Minibinder design against a Mitsuokella DUF370 domain-containing protein

Target sequence: MFLHLGSGVSVRTKDVIAIHDYTLFAAGDGIDYFGRLKEKKKIVDVTGGEDEPKSLVLTADLAYLSILSATTLANRTRLAWDKG

Starting binder: SARLESMAEDALESLRALAPKKVFEKIETAIRKMVELIGQPKSPERTREFEAAASELKKLAEKNPALIAGFNNLVEEFPN

Predicted structure:
């Protein structure tokens, strides 16, 4: 099953580790965590370049910045929990 | 599996930094329980315990929408 992140990019839902609201990285311990994440993983911007990201999608290999909200993406993945 | 355990630890690392401490402790308990149960032989009790932990994680996610959420790899890896 695939999760669409925007800009024609999709990831396998089984590879999704976490989906976070992007605002979490603007304050507090999120700032330091985001710095560490940049050192560990390549971060891929799939927003299309003109809009501020709404979410970060953490996968096993990469992290993605998406214009879709964390709630929207999480709800798409949670349908597997309810319908499975 | 080693892959699932590694992914769970990455999730917990992010949530330790991003969630309030009390919320993180509950999330950690649920995630670690789900990972433990995935590694056990199938049984009705295992399924029941997994569903209880998954339900708790879902409630935590719904109450903390800014933090959330992508624990579907745990659900997709649970062989019923």
């Amino acid at each position: 099953m695939f999760l669409h992140l925007g800009s024609g990019v999709s990831v396998r839902t089984k590879d999704v580790i976490a989906i976070h609201d992007y605002t979490l990285f603007a304050a507090g311990d999120g700032i330091d965590y985001f710095g560490r994440l940049k050192e560990k993983k390549k971060i891929v911007d799939v927003t299309g370049g003109e809009d501020e990201p709404k979410s970060l999608v953490l996968t096993a290999d990469l992290a993605y910045l998406s214009i879709l909200s964390a709630t929207t993406l999480a709800n798409r993945t949670r349908l597997a929990w309810d319908k499975g | 599996s080693a892959r699932l355990e590694s992914m769970a630890e990455d999730a917990l690392e992010s949530l330790r930094a991003l969630a309030p401490k009390k919320v993180f402790e509950k999330i950690e308990t649920a995630i670690r329980k789900m990972v433990e149960l995935i590694g056990q032989p199938k049984s009705p009790e295992r399924t029941r315990e997994f569903e209880a932990a998954a339900s708790e994680l879902k409630k935590l996610a719904e109450k903390n929408p800014a933090l959330i959420a992508g624990f579907n790899n745990l659900v997709e890896e649970f062989p019923n």

All structures and effects on binding here are computed, and none has been tested by experiment.

Mutant 1. The binder changes D10->A, L57->Y, P65->Q and E76->L leave computed binding about level with the parent, here the starting design. A10 only grazes target I17, while Y57 and Q65 lose already faint contacts. L76 gives up hydrogen bonds to target T13 and the K14 backbone and lies against W81 instead. New nonpolar contact may offset the lost polar bonds. The changes are not kept.

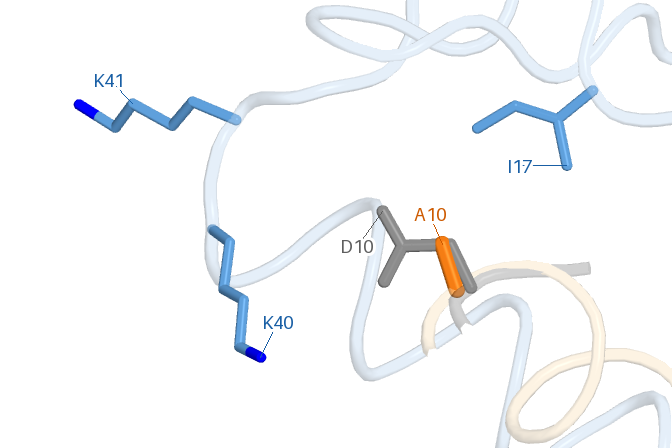
Binder D10->A near target I17, K40 and K41, with the old side chain gray, the new one orange and target residues blue. Here and below, any dashes link polar atoms that lie close in one sampled model; only those that persist from model to model count as bonds in the text.

Mutant 2. With D10->E, L15->Q and I68->V, predicted affinity rises. The longer E10 stays against target I17 and reaches K41 for a salt bridge. V68 keeps the contact with target A74, adds I19 and A70, and forms a backbone hydrogen bond with I19, perhaps because a smaller side chain lets helix 4 sit closer. Q15 largely withdraws from target H20. No change is isolated, and all three carry forward in the new parent.

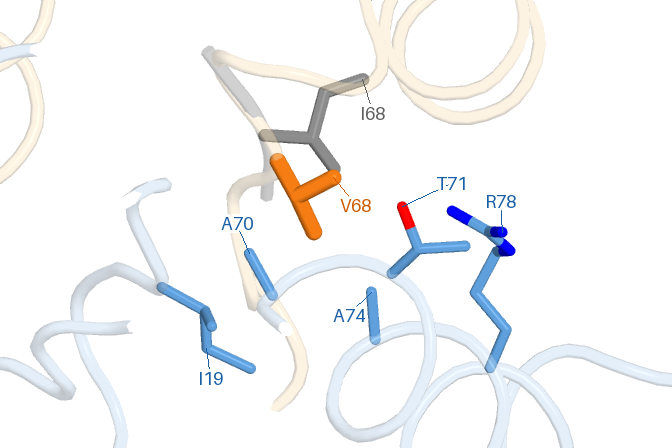
Binder I68->V with target I19, A70 and A74.

Mutant 3. E10->I, S14->I, L18->K and A54->G score far below the parent. No reliable binding arrangement emerges, so only the old contacts offer clues. Binder S14 hydrogen-bonds to target H20, L18 rests on H20, L24 and F25, and E10 pairs with K41. Removing the hydroxyl and the acid while putting a charge on a hydrophobic patch could undo the fit of helix 1.

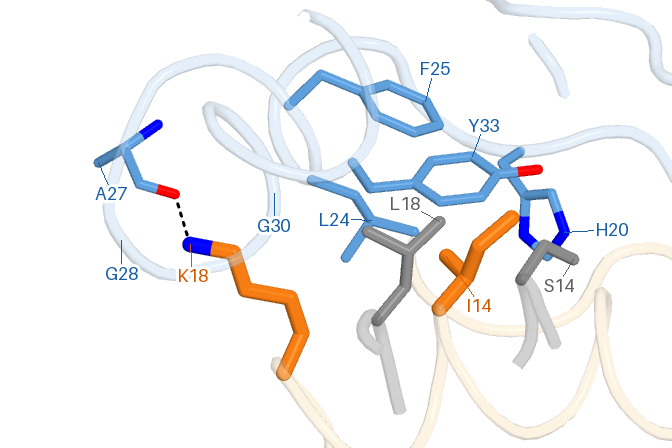
Binder S14->I and L18->K with target H20, L24, F25 and Y33.

Mutant 4. Computed binding goes down with R3->N, F71->Q and N72->T, and the binder shifts on the target. N3 cannot maintain the salt bridge to target D15. Q71 loses the phenyl ring's contact with target W81, and T72 loses the hydrogen bonds to W81 and the T77 backbone. Binder N73 and E76 also loosen from target K14, suggesting that helix 4 is less well anchored.

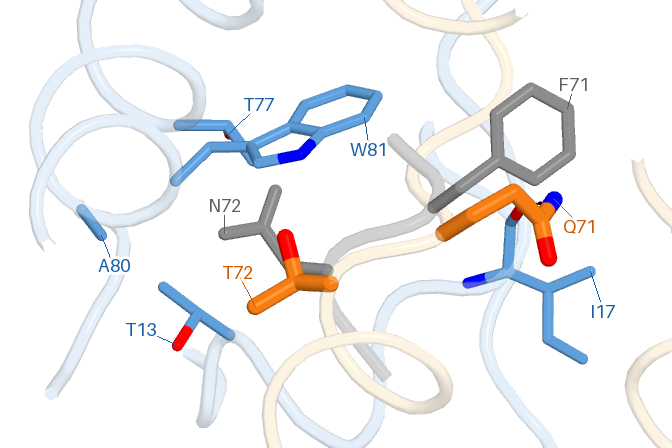
Binder N72->T and F71->Q with target T13, T77 and W81.

Mutant 5. The combination M7->F, L57->I and K58->L underperforms in silico. F7 covers the same target residues as methionine: D15, I17 and A60. On helix 3, I57 drops its contact with target W81, while L58 keeps W81 and adds R78 but cannot form a salt bridge with D82. These losses may contribute, though the contacts do not single out a cause.

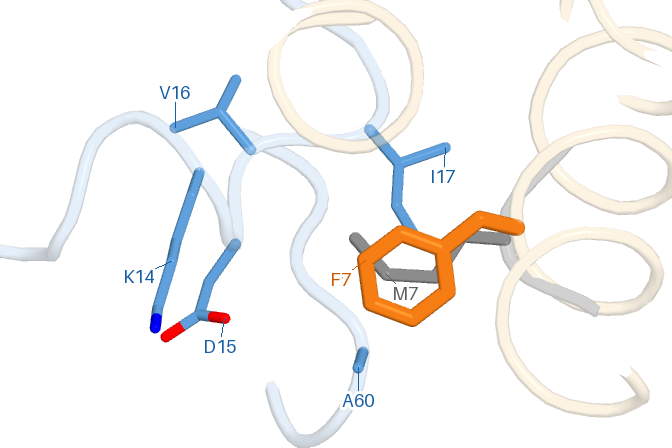
Binder M7->F with target D15, I17 and A60.

Mutant 6. Predicted affinity falls with L57->H, P65->A, A69->S and E76->D. The shorter D76 no longer hydrogen-bonds to target T13 or the K14 backbone. Binder H57 and F71 both leave target W81, although N72 settles against it. A65 and S69 remain marginal. Mutant 1 tolerates losing the E76 bonds, so the cost may lie in losing them alongside hydrophobic cover on W81.

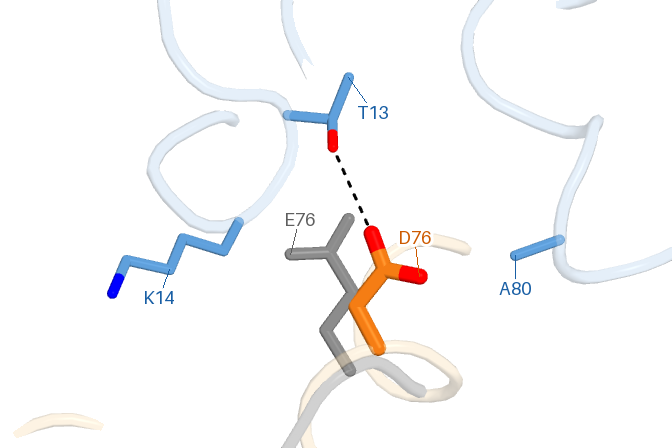
Binder E76->D with target T13, K14 and A80.

Mutant 7. K58->R, L67->Q and V75->D are predicted to destabilize the complex severely, and the binder docks differently. Q67 still meets target L24 and gains a backbone hydrogen bond with H20. However, R58 loses target W81 and D82, and D75 also leaves W81. A carboxylate is probably a poor substitute for valine against an indole ring, where it would shed water without a charged partner.

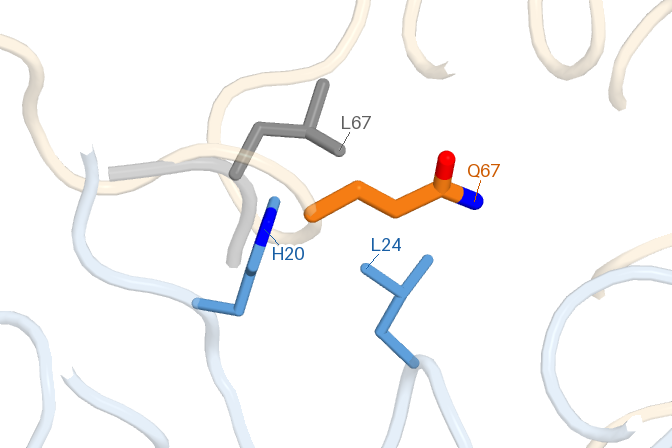
Binder L67->Q with target H20 and L24.

Mutant 8. With E13->R, S14->F, L18->F and E76->K, computed binding goes down sharply, and the complex cannot be modeled with confidence. In the parent, binder E13 pairs with target K40 and E76 lies against K14, so both charge reversals risk repulsion. The two new rings may also crowd the surface around target H20 and Y33, which serine and leucine fit.

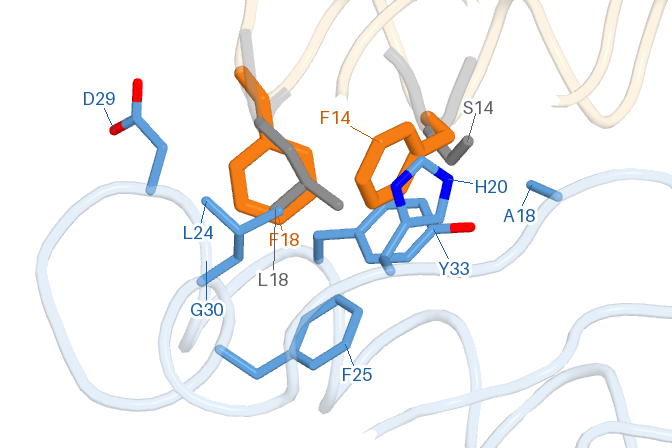
Binder L18->F and S14->F with target H20, L24, F25 and Y33.

Mutant 9. R3->M, E10->D and A17->G underperform by a wide margin in silico. D10 preserves both the contact with target I17 and the K41 salt bridge. M3 loses the pairing with target D15, and G17 lacks the methyl group that meets Y33. Glycine may also weaken helix 1. Farther away, binder F71 slips off target W81.

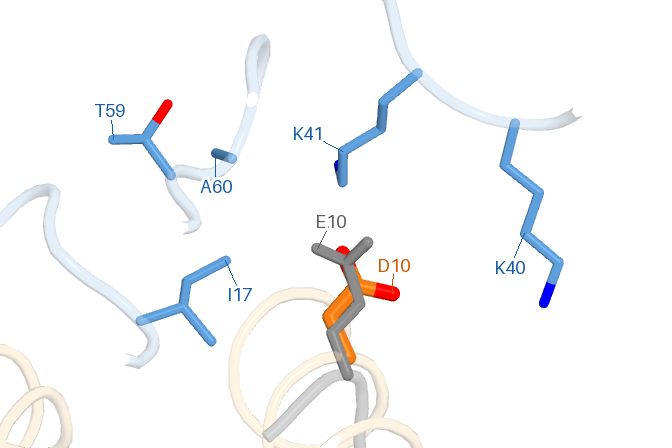
Binder E10->D with target I17, K40 and K41.

Mutant 10. The mutant carrying M7->A, L57->W and E77->W scores below the parent. A7 still touches target I17 but falls short of D15 and A60. Neither tryptophan compensates: W57 loses target W81, and W77 only brushes K14. Binder F71 comes off W81 too. Added bulk seems to bring little unless it reaches the target.

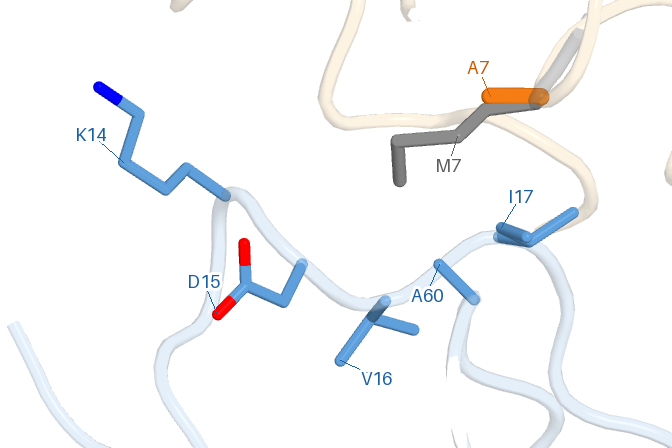
Binder M7->A with target D15, I17 and A60.

Mutant 11. Predicted affinity falls steeply with R3->A, E13->K, A69->V and E76->I. Salt bridges from binder positions 3 and 13 to target D15 and K40 disappear, as does the one between the unchanged E10 and target K41. I76 forfeits the hydrogen bonds to target T13 and K14, and V69 makes only glancing contacts. The broad loss of charge pairing along helix 1 is a plausible cause.

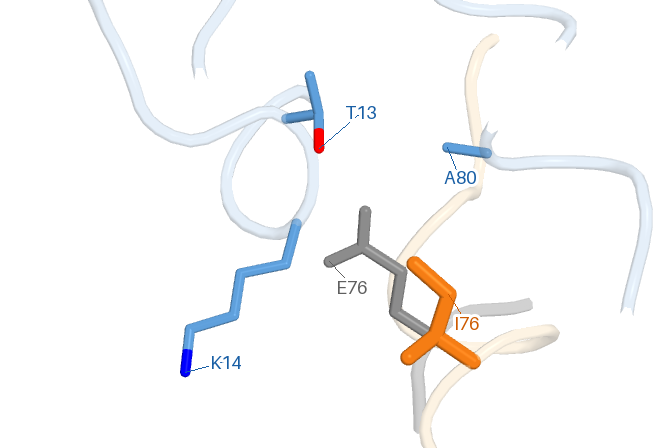
Binder E76->I with target T13, K14 and A80.

Mutant 12. M7->R, A69->S and G70->F together are predicted to stabilize the complex. R7 keeps target I17 while adding a salt bridge to D15 and a hydrogen bond to the K14 backbone. S69 bonds to the target T13 backbone and nestles against V16, and F70 leans on I17. The backbone bond with target I19 passes from binder V68 to A66, and binder K58 releases target D82. S69 makes no such contacts in mutant 6, so its role appears to depend on context. This mutant becomes the parent.

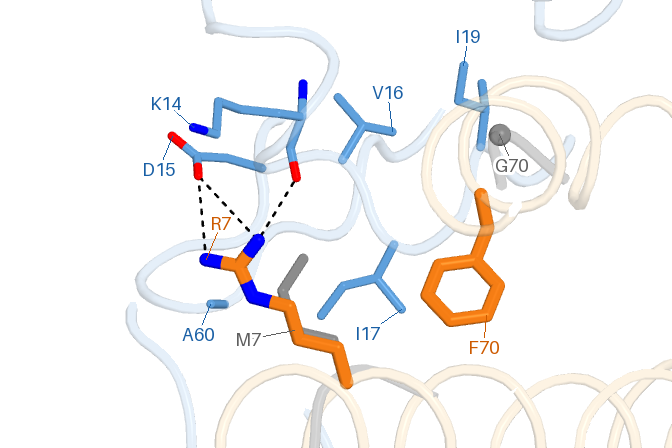
Binder M7->R and G70->F with target K14, D15 and I17.

Mutant 13. E10->I, L18->W and F70->I score well below the new parent, a large drop. I10 touches target I17 and L58 but cannot pair with K41. W18 keeps target L24 and F25, trading H20 for G30, and I70 exchanges side-chain contact with I17 for a backbone hydrogen bond. Binder E13 also loses a salt bridge to target R36, and N73 its bonds to the T13 and K14 backbone. The extra hydrophobic bulk apparently cannot replace these polar links.

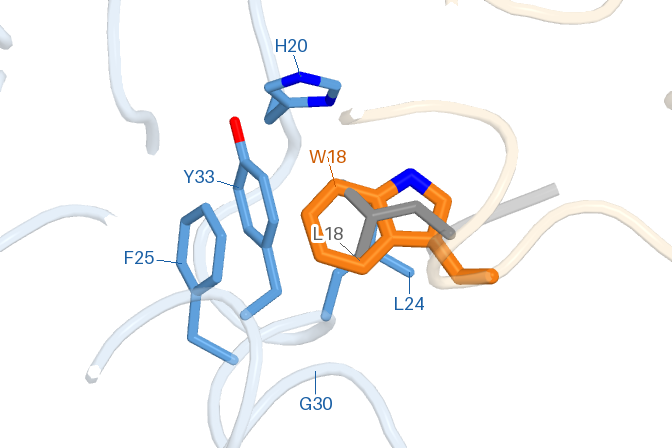
Binder L18->W with target H20, L24, F25 and G30.

Mutant 14. Computed binding goes down heavily with Q15->I, L18->I, V68->L and F71->N. I15 and I18 retain their predecessors' contacts, so the visible damage is on helix 4. Where V68 fits against target A74, T77, R78 and W81, L68 merely skims A70. N71 leaves W81, and the backbone bond between binder A66 and target I19 breaks. Leucine may be the wrong shape here, though the loss of the ring at 71 could matter as much.

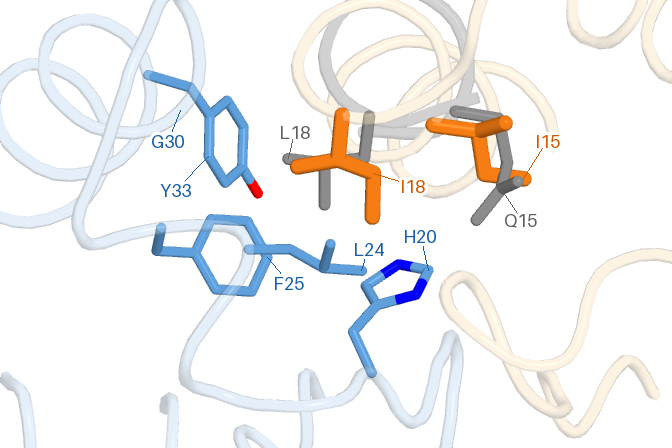
Binder L18->I and Q15->I with target H20, L24 and F25.

Mutant 15. The set R7->M, A11->L, S55->G and P79->N outperforms the parent in silico. The contacts do not explain why. M7 rests on target D15 and I17 without arginine's polar bonds, L11 just grazes I17 and A18, and G55 and N79 stay clear of the target. Binder S14 and F70 even lose close contact with target H20 and I17, respectively. An effect within the binder's own fold is possible. All four changes pass into the parent.

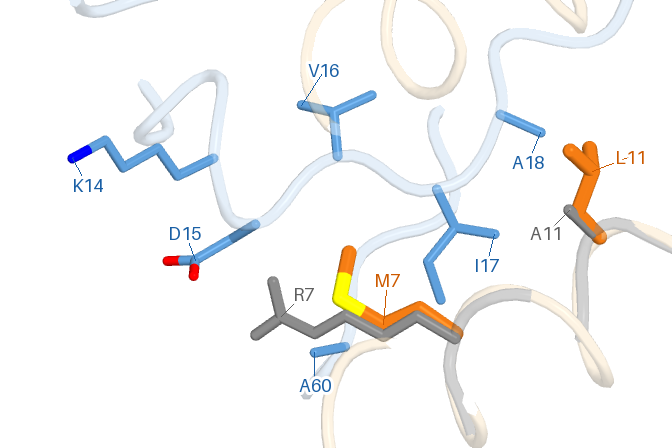
Binder R7->M and A11->L with target D15, I17 and A18.

Mutant 16. With S14->K, V68->A and F71->H, predicted affinity falls drastically, and no dependable binding mode is found. In the parent, binder S14 sits against target Y33, V68 against A74 and T77, and F71 against W81. Lysine may be too large for the first site, alanine too small for the second and histidine too polar for the third.

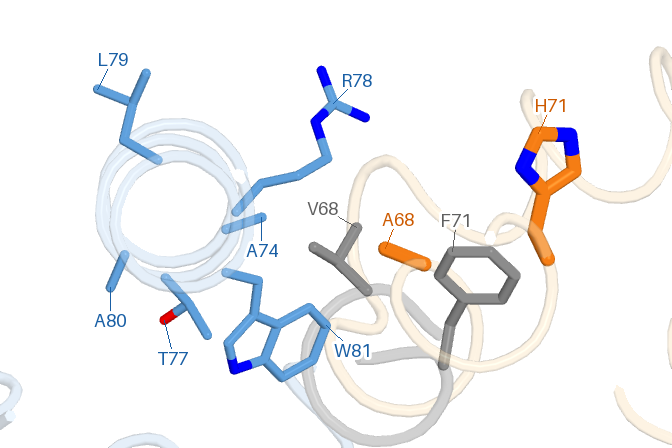
Binder V68->A and F71->H with target A74, T77 and W81.

The best design is mutant 15, which scores far above the start in silico and has a confidently modeled interface. It carries D10->E, A11->L, L15->Q, S55->G, I68->V, A69->S, G70->F and P79->N.

Final binder: SARLESMAEELLESQRALAPKKVFEKIETAIRKMVELIGQPKSPERTREFEAAAGELKKLAEKNPALVSFFNNLVEEFNN

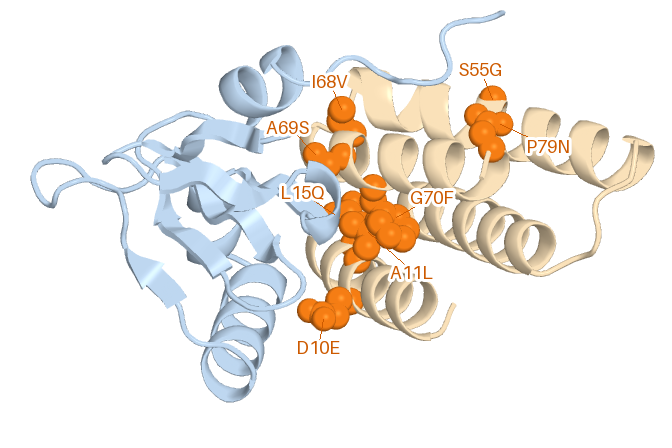
The final complex, with the target pale blue, the binder pale orange and side chains that differ from the start as orange spheres.

The predictions favor a binder that engages this target mainly through helices 1 and 4, although grouped changes make each positional preference an inference. On helix 1, they favor complementary charges: binder R3 for target D15, E10 for K41, and E13 for R36 and K40. Position 7 suits a long, flexible methionine or arginine over target D15 and I17. Small binder residues S14 and A17 fit against target Y33, and L18 covers H20, L24 and F25.

On helix 4, the predictions favor a compact V68 against target A74 and T77, and an aromatic F71 against W81, supported by K58 from helix 3. Binder S69 fits beside target V16, A66 bonds to the I19 backbone, and N73 bonds to the backbone of T13, K14 and V16.

The models argue against removing the charge at binder position 3, reversing it at 13, enlarging 14, replacing L18 or resizing V68. They also disfavor polar residues at 71 and an acid at 75, where the target presents the ring of W81.